# Side-chain edits to a nanobody against the ribonuclease VapC

The target is VapC from Alphaproteobacteria, a ribonuclease of a family known from bacterial toxin-antitoxin systems. The binder is a nanobody. All structures and binding effects described here were computed, and none was measured.

Target sequence, possibly a single domain: MILLDTNVLIALVGGRELRAQARDAIRAATPAGAVLVSAASAWEIGLLATRTGRTAGMFLPDGRRWFADALQLPGIREVPFTAGIALDAAYLPGLLHRDPSDRWLIATARVLQVPLLTRDRAILAYADTGHVTAIAA

Starting nanobody: QVQLQESGGGLVQAGGSLRLSCAASGTIFIANDMGWYRQAPGKERELVAGINVFGSTKYADSVKSRFTISRDNAKNTVYLQMNSLKPEDTAVYYCAAPFFIGEPPQYWGQGTQVTVSS

The predicted pose of the binder on its target:
């Protein structure tokens, strides 16, 4: 099983190129329905979808329908944001200045004991401290 | 690697129609988000129409109701039907993938010229 961060989910669905190791991990997890997506990503997509300006209409026809359709893709399964995950996000070792969504995704990966696929250099650097497994995408 | 091949451009009189095609090949997953952009001389590239993997579409206001984007996922091909063409539609038309409003596309075709005469 693997967990996608929000940007990797968007890239996967839209067909942006991913690094080979991330593509291979997704391909391996797909037959078992083990490409996991957090409810935290639904929140982030909702925020992005309601912005105006250059990103208006980023998710067609809207953020709700787009996310629902993304969850119907082969191999993708939603995972809930639980109290246990929320507490782990609040008490993460060594990372006090992280964006809340990043903390929620890291905590989800930790509690589920799965790799987090991410393009975020700060998350990758945090993973080097041994508190979460991350795969560069 | 993704390769995009446009076809269907040409010269047409005002009020006429053209149909552009864009075939995608290479190391892509079938049914990527795809879009059509155009660039007139001395102007910046602008989005004309986009279609996502789920079939939802977006159009520039200037072409809405006159242009229709569609796709054939079996062929990895996207089409732009352009009706009621105006001289203002004269531009090089580029196919691009992925179509994404908040970021530039990763891959571009070589472009196909559309010229609309009075």
């Amino acid at each position: 099983m693997i967990l996608l961060d929000t940007n990797v989910l968007i890239a996967l669905v839209g067909g942006r190129e991913l690094r080979a190791q991330a593509r291979d991990a997704i391909r391996a997890a797909t037959p078992a329905g083990a490409v996991l997506v957090s409810a935290a990503s639904a929140w982030e997509i909702g925020l992005l979808a309601t912005r105006t300006g250059r990103t208006a209409g980023m998710f067609l026809p809207d953020g709700r329908r787009w996310f629902a359709d993304a969850l119907q893709l082969p191999g993708i399964r939603e995972v809930p944001f639980t109290a246990g995950i929320a507490l782990d996000a609040a008490y993460l070792p060594g990372l006090l200045h992280r964006d809340p969504s990043d903390r929620w995704l890291i905590a989800t990966a930790r509690v589920l004991q799965v790799p987090l696929l991410t393009r975020d250099r700060a998350i990758l650097a945090y993973a080097d401290t041994g508190h979460v497994t991350a795969i560069a995408a | 690697q993704v390769q995009l091949q446009e076809s269907g451009g040409g010269l047409v009189q005002a009020g006429g129609s053209l149909r552009l095609s864009c075939a995608a090949s290479g190391t892509i997953f079938i049914a990527n988000d795809m879009g059509w952009y155009r660039q007139a001389p001395g102007k910046e590239r602008e989005l004309v129409a986009g279609i996502n993997v789920f079939g939802s579409t977006k159009y520039a206001d200037s072409v809405k109701s006159r242009f229709t984007i569609s796709r054939d996922n079996a062929k990895n091909t996207v089409y732009l039907q352009m009706n009621s063409l105006k001289p203002e539609d004269t531009a090089v038309y580029y196919c691009a993938a992925p179509f994404f409003i908040g970021e530039p596309p990763q891959y571009w075709g070589q472009g196909t010229q559309v010229t609309v005469s009075s």

The site on VapC comprised loops around Arg16 and Leu60 and neighbouring helices bearing Val13 and Trp66. The nanobody met it with its three binding loops, CDR1, CDR2 and CDR3. Numbering runs sequentially along each chain and follows no antibody scheme. Each variant carried one nanobody edit and was compared with the working design, the best up to that point.

1. The variant bearing Asp33 to Glu, in CDR1, fell far short of the working design in predicted binding. Asp33 had rested against target Gly14, with a hydrogen bond between their backbones. The variant had no reliable modelled pose. Glutamate keeps the charge but is a carbon longer, perhaps too long for so close an approach.

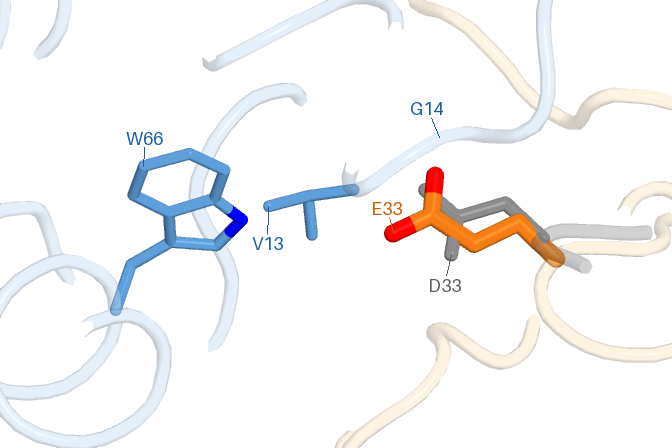
Asp33 to Glu near target Val13, Gly14 and Trp66, with the old side chain gray, the new one orange and target residues blue. Throughout, dashed lines are the polar contacts of just the one model drawn; the discussion ignores those that don't recur across predictions.

2. Changing Asn52 to Arg, in CDR2, was predicted to make the nanobody stick much less tightly. Asn52 had hydrogen-bonded to the backbone of target Leu60, and the variant could not be placed with confidence. A long, charged arginine probably could not reproduce that short-range bond.

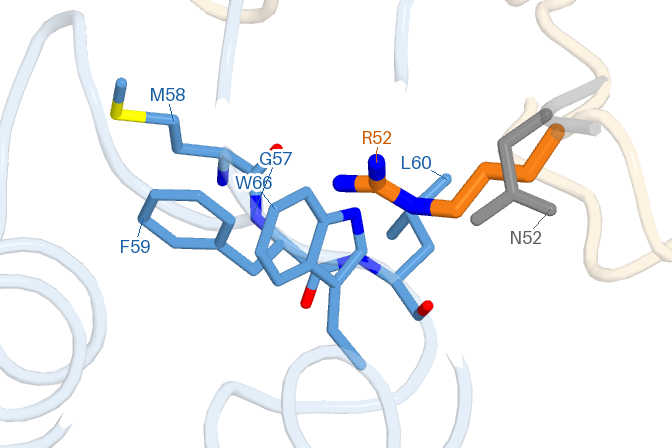
Asn52 to Arg, laid onto the earlier pose, near target Met58, Leu60 and Trp66.

3. CDR3 was altered by Pro104 to Trp, and the predicted grip loosened greatly. The backbone of Pro104 had hydrogen-bonded to target Arg16, but no dependable complex emerged with tryptophan. Proline restricts backbone motion, so the edit may have unsettled the loop as well as adding bulk.

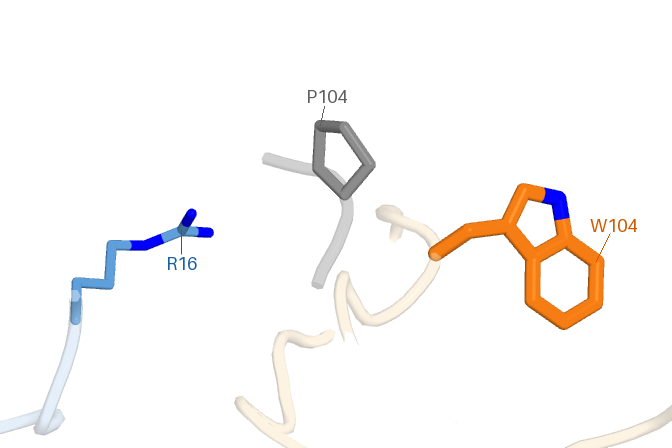
Pro104 to Trp beside target Arg16.

4. Binding was computed for Ser56 to Gly, in CDR2, and the edit hurt it. Ser56 had lain against target Leu60, which glycine only grazed, and nanobody Phe99 also lost its contact with that leucine. Even a small side chain apparently helped to enclose Leu60.

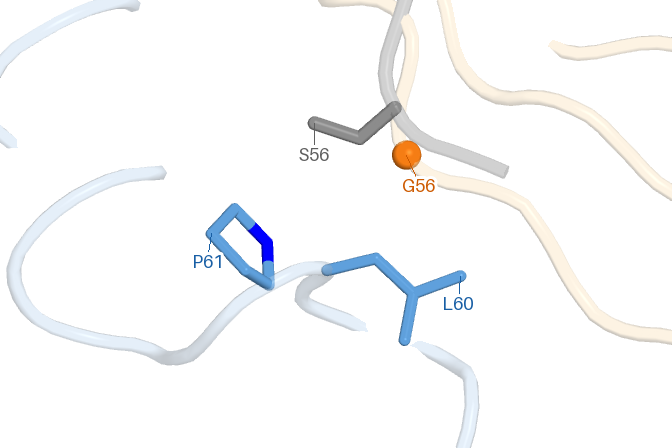
Ser56 to Gly near target Leu60 and Pro61.

5. Against the working design, the Phe54 to Tyr variant was predicted to be a much weaker binder. In CDR2, Phe54 had nestled among target Val13, Trp66, Asp69, Ala70 and Leu73. Tyrosine gave no trustworthy pose, suggesting that this largely nonpolar pocket lacked room or a partner for the added hydroxyl.

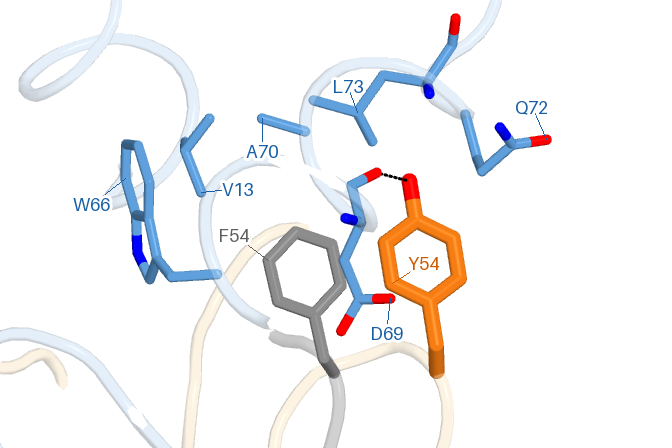
Phe54 to Tyr among target Val13, Trp66, Asp69, Ala70 and Leu73.

6. Phe99 to Leu, in CDR3, came out far weaker than the working design in the prediction. Phe99 had leaned on target Leu60, and the variant's placement was uncertain. Leucine is also hydrophobic, so the ring's size or shape may have mattered, either for contact or for supporting the loop.

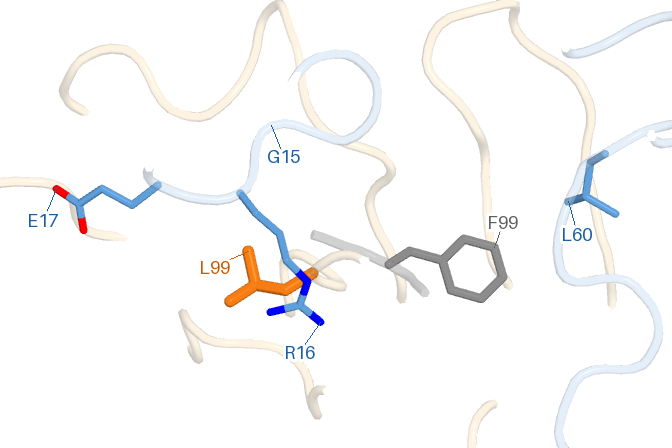
Phe99 to Leu, laid onto the earlier pose, near target Arg16 and Leu60.

7. The nanobody bearing Phe100 to Tyr, in CDR3, was predicted to underperform the working design by a wide margin. Phe100 had sat against target Ile10 and Met58, whereas the variant found no convincing pose. Burying a hydroxyl among such nonpolar neighbours was probably costly.

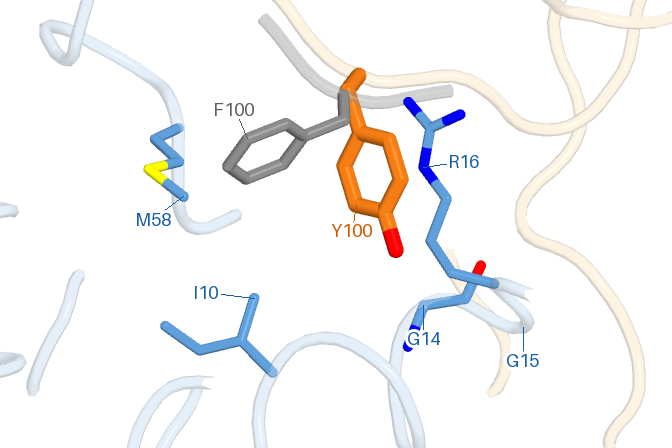
Phe100 to Tyr near target Ile10, Gly14 and Met58.

8. Put simply, Ser56 to Thr made the modelled nanobody hold on far less tightly. Serine had touched target Leu60, but no reliable arrangement was found with threonine, which adds only a methyl branch. Together with the glycine result, this suggested a close fit that needed a side chain yet had little room for branching.

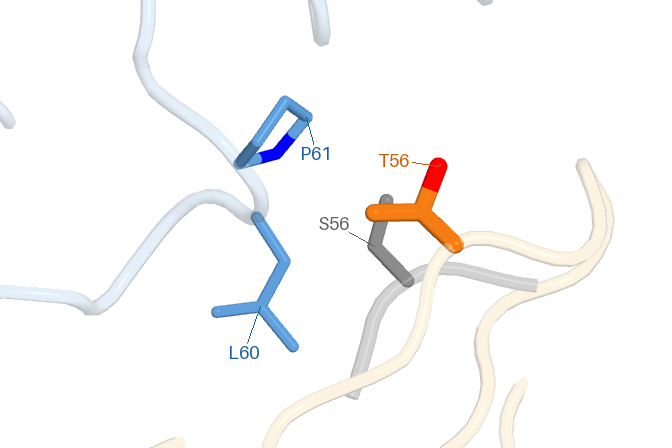
Ser56 to Thr near target Leu60 and Pro61.

9. The edit Pro98 to Met, in CDR3, sharply loosened the predicted grip. Pro98 had fitted against target Gly15 and Arg16, and the variant could not be positioned reliably. A long, flexible methionine may have replaced neither the compact shape of proline nor its hold on the backbone.

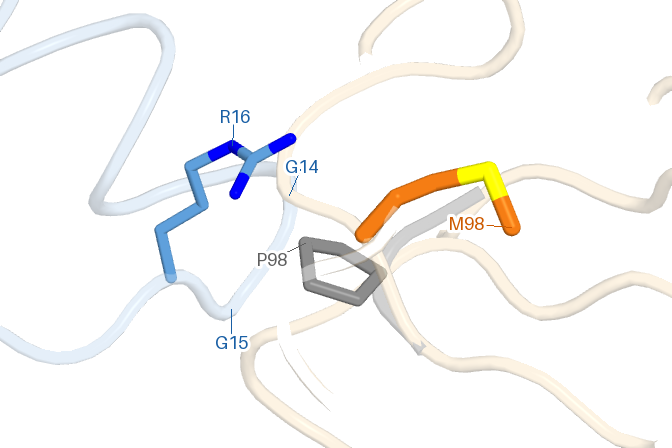
Pro98 to Met, laid onto the earlier pose, near target Gly14, Gly15 and Arg16.

10. When Phe54 to Asn was evaluated, it hurt predicted binding badly. No credible pose remained to compare with the ring's fit between target Val13, Trp66 and Leu73. A small polar amide would be expected to leave that hydrophobic pocket poorly filled.

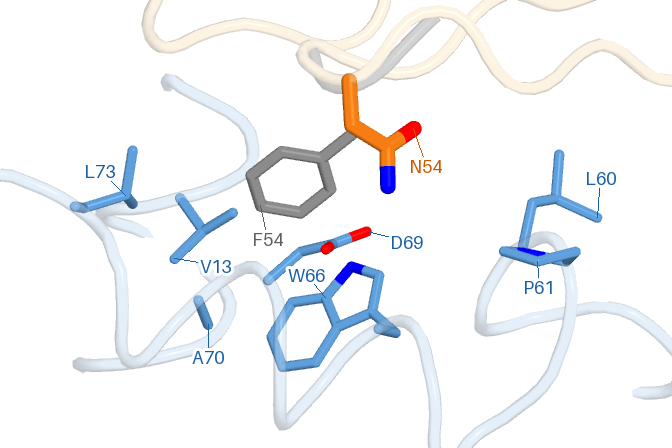
Phe54 to Asn, laid onto the earlier pose, near target Val13, Trp66 and Leu73.

11. Compared with the working design, the Lys58 to Ile variant was predicted to be the weaker binder. This CDR2 position touched target Leu60 both before and after the edit, so the contacts did not explain the loss. A more hydrophobic residue beside a leucine was no guarantee of a gain.

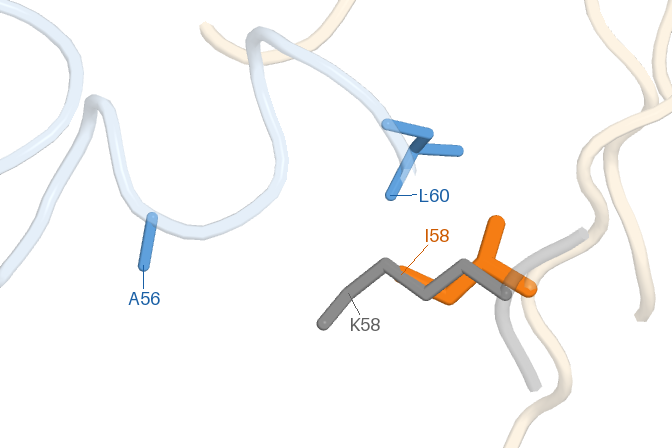
Lys58 to Ile near target Ala56 and Leu60.

12. Tyr107 to Trp, at the end of CDR3, came out stronger than the working design in predicted binding. Tyr107 had hydrogen-bonded to target Glu17, whereas tryptophan lay against both Arg16 and Glu17. Its broader ring may have gained more by covering these long side chains than was lost with the hydrogen bond. This variant became the working design.

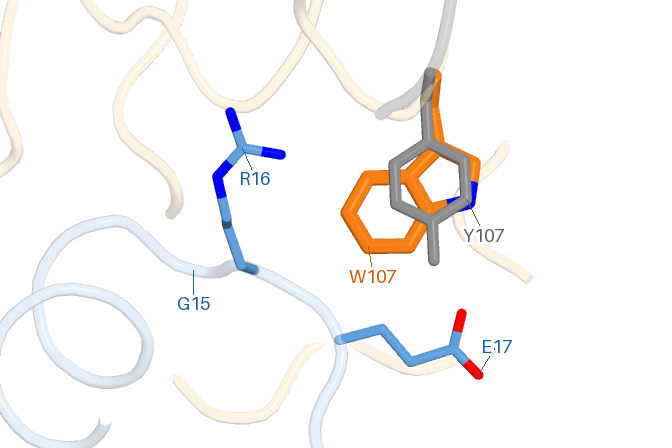
Tyr107 to Trp near target Gly15, Arg16 and Glu17.

13. The variant bearing Phe54 to Met did far worse than the working design in the prediction. Phenylalanine had occupied the pocket by target Val13 and Trp66, but methionine yielded no dependable pose despite being hydrophobic. Alongside tyrosine and asparagine, this implied that the pocket favored a flat, wholly nonpolar ring.

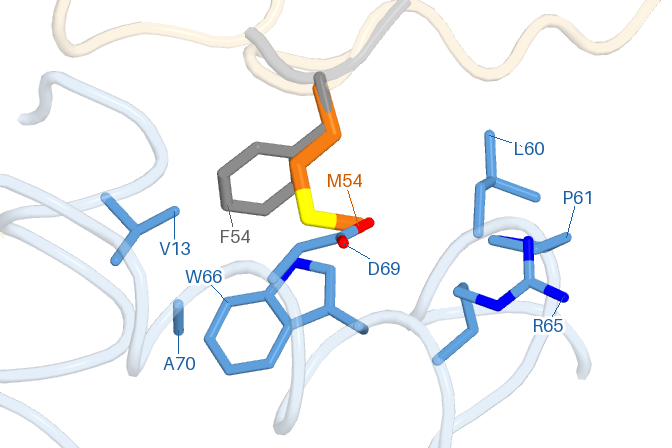
Phe54 to Met, laid onto the earlier pose, near target Val13, Trp66 and Ala70.

14. Changing Asp33 to Asn was predicted to make the nanobody stick more tightly. Asparagine kept both the backbone hydrogen bond and the close contact with target Gly14. Meanwhile, nanobody Pro104 lost its hydrogen bond to target Arg16, and Gln106 and Trp107 no longer rested on that arginine. The contacts therefore did not explain the gain, though removing a charge while keeping the shape may have eased burial against Gly14. The edit was carried forward alongside Trp107.

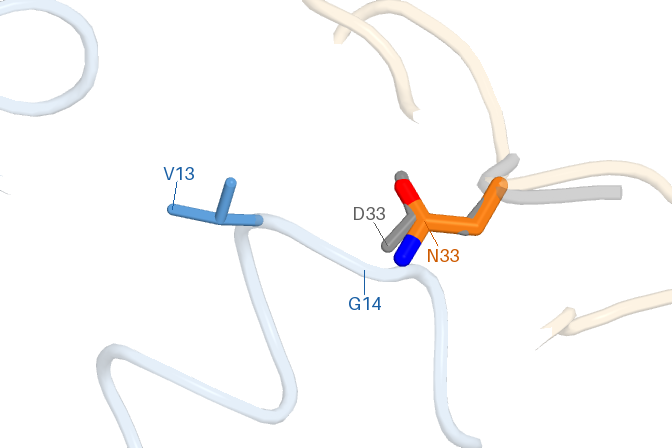
Asp33 to Asn near target Val13 and Gly14.

15. The same position was altered again, Asn33 to Ser, and the predicted grip loosened greatly. Serine scarcely reached target Gly14 and lost the backbone hydrogen bond, while nanobody Phe29 came away from target Leu12. Pro104 and Gln106 regained their contacts with target Arg16, without rescuing the variant. With glutamate apparently too long and serine too short, the position seemed to need the length shared by aspartate and asparagine.

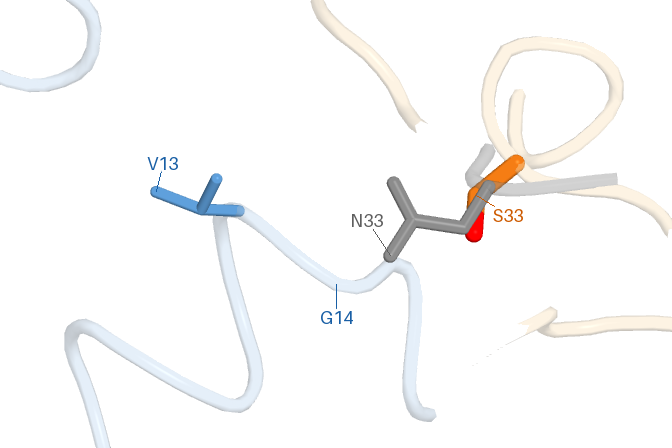
Asn33 to Ser near target Val13 and Gly14.

16. Binding was modelled for Ile28 to Asp, in CDR1, and the edit hurt it severely. Ile28 had rested on target Arg23, and aspartate kept that contact while adding a salt bridge. In CDR3, the backbone of Gly102 gained a hydrogen bond to target Arg54, but Ile101 lost contact with target Leu60. The new polar bonds may have been worth less than the nonpolar contact given up, since exposed salt bridges compete with water.

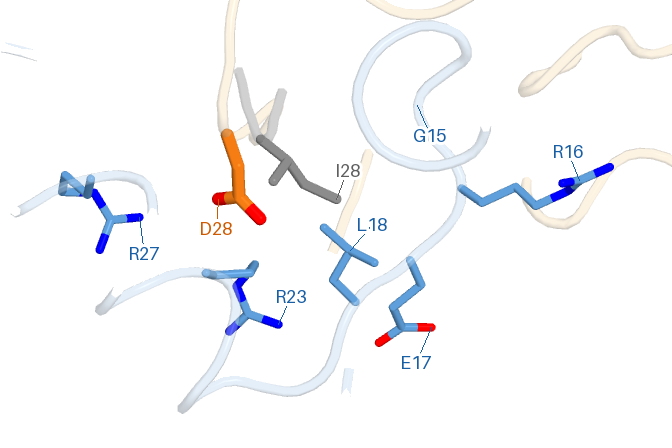
Ile28 to Asp near target Leu18, Arg23 and Arg27.

The best design overall was variant 14, carrying Tyr107 to Trp and Asp33 to Asn. Its predicted binding was far better than that of the starting nanobody, and its interface was modelled with moderate confidence.

Final nanobody: QVQLQESGGGLVQAGGSLRLSCAASGTIFIANNMGWYRQAPGKERELVAGINVFGSTKYADSVKSRFTISRDNAKNTVYLQMNSLKPEDTAVYYCAAPFFIGEPPQWWGQGTQVTVSS

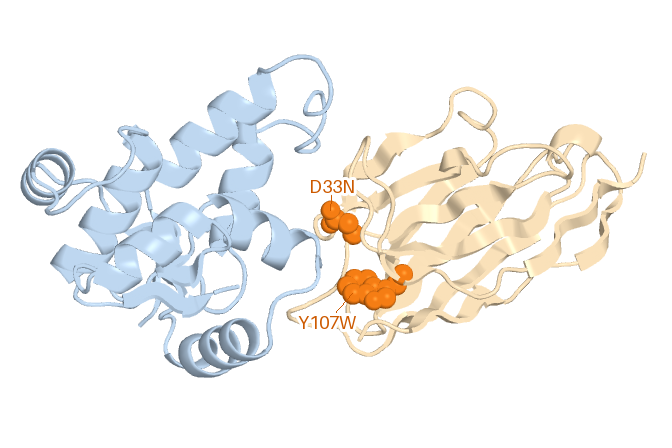
The whole final complex, with the target pale blue, the nanobody pale orange and the side chains that differ from the start shown as orange spheres.

The predictions favored a binder that presented unmodified phenylalanine rings to VapC's nonpolar patches. Nanobody Phe54 filled the pocket around target Val13, Trp66 and Leu73, while Phe100 lay against target Ile10, Gly14 and Arg16 in the final model. In CDR1, Ile28 was preferred to an acid beside target Arg23. Its neighbours Phe29 and Ile30 added hydrophobic contacts around target Leu73, although neither was varied.

Where the binder approached the target's backbone, the predictions favored compact side chains of the right length: Asn33 at target Gly14, and Asn52 with Ser56 at target Leu60. Along target Gly15 to Glu17, they favored rigid Pro98 and the broad ring of Trp107, accompanied by an untested salt bridge from nanobody Glu103 to target Arg16. Lys58, Phe99 and Pro104 were also preferred to their replacements, despite making no notable target contact in the final model.

The edits to avoid, on these predictions, were adding hydroxyls to the contacting phenylalanines, replacing those rings or the CDR3 prolines, resizing the closely fitted small residues, and trading nonpolar contact for a salt bridge at position 28.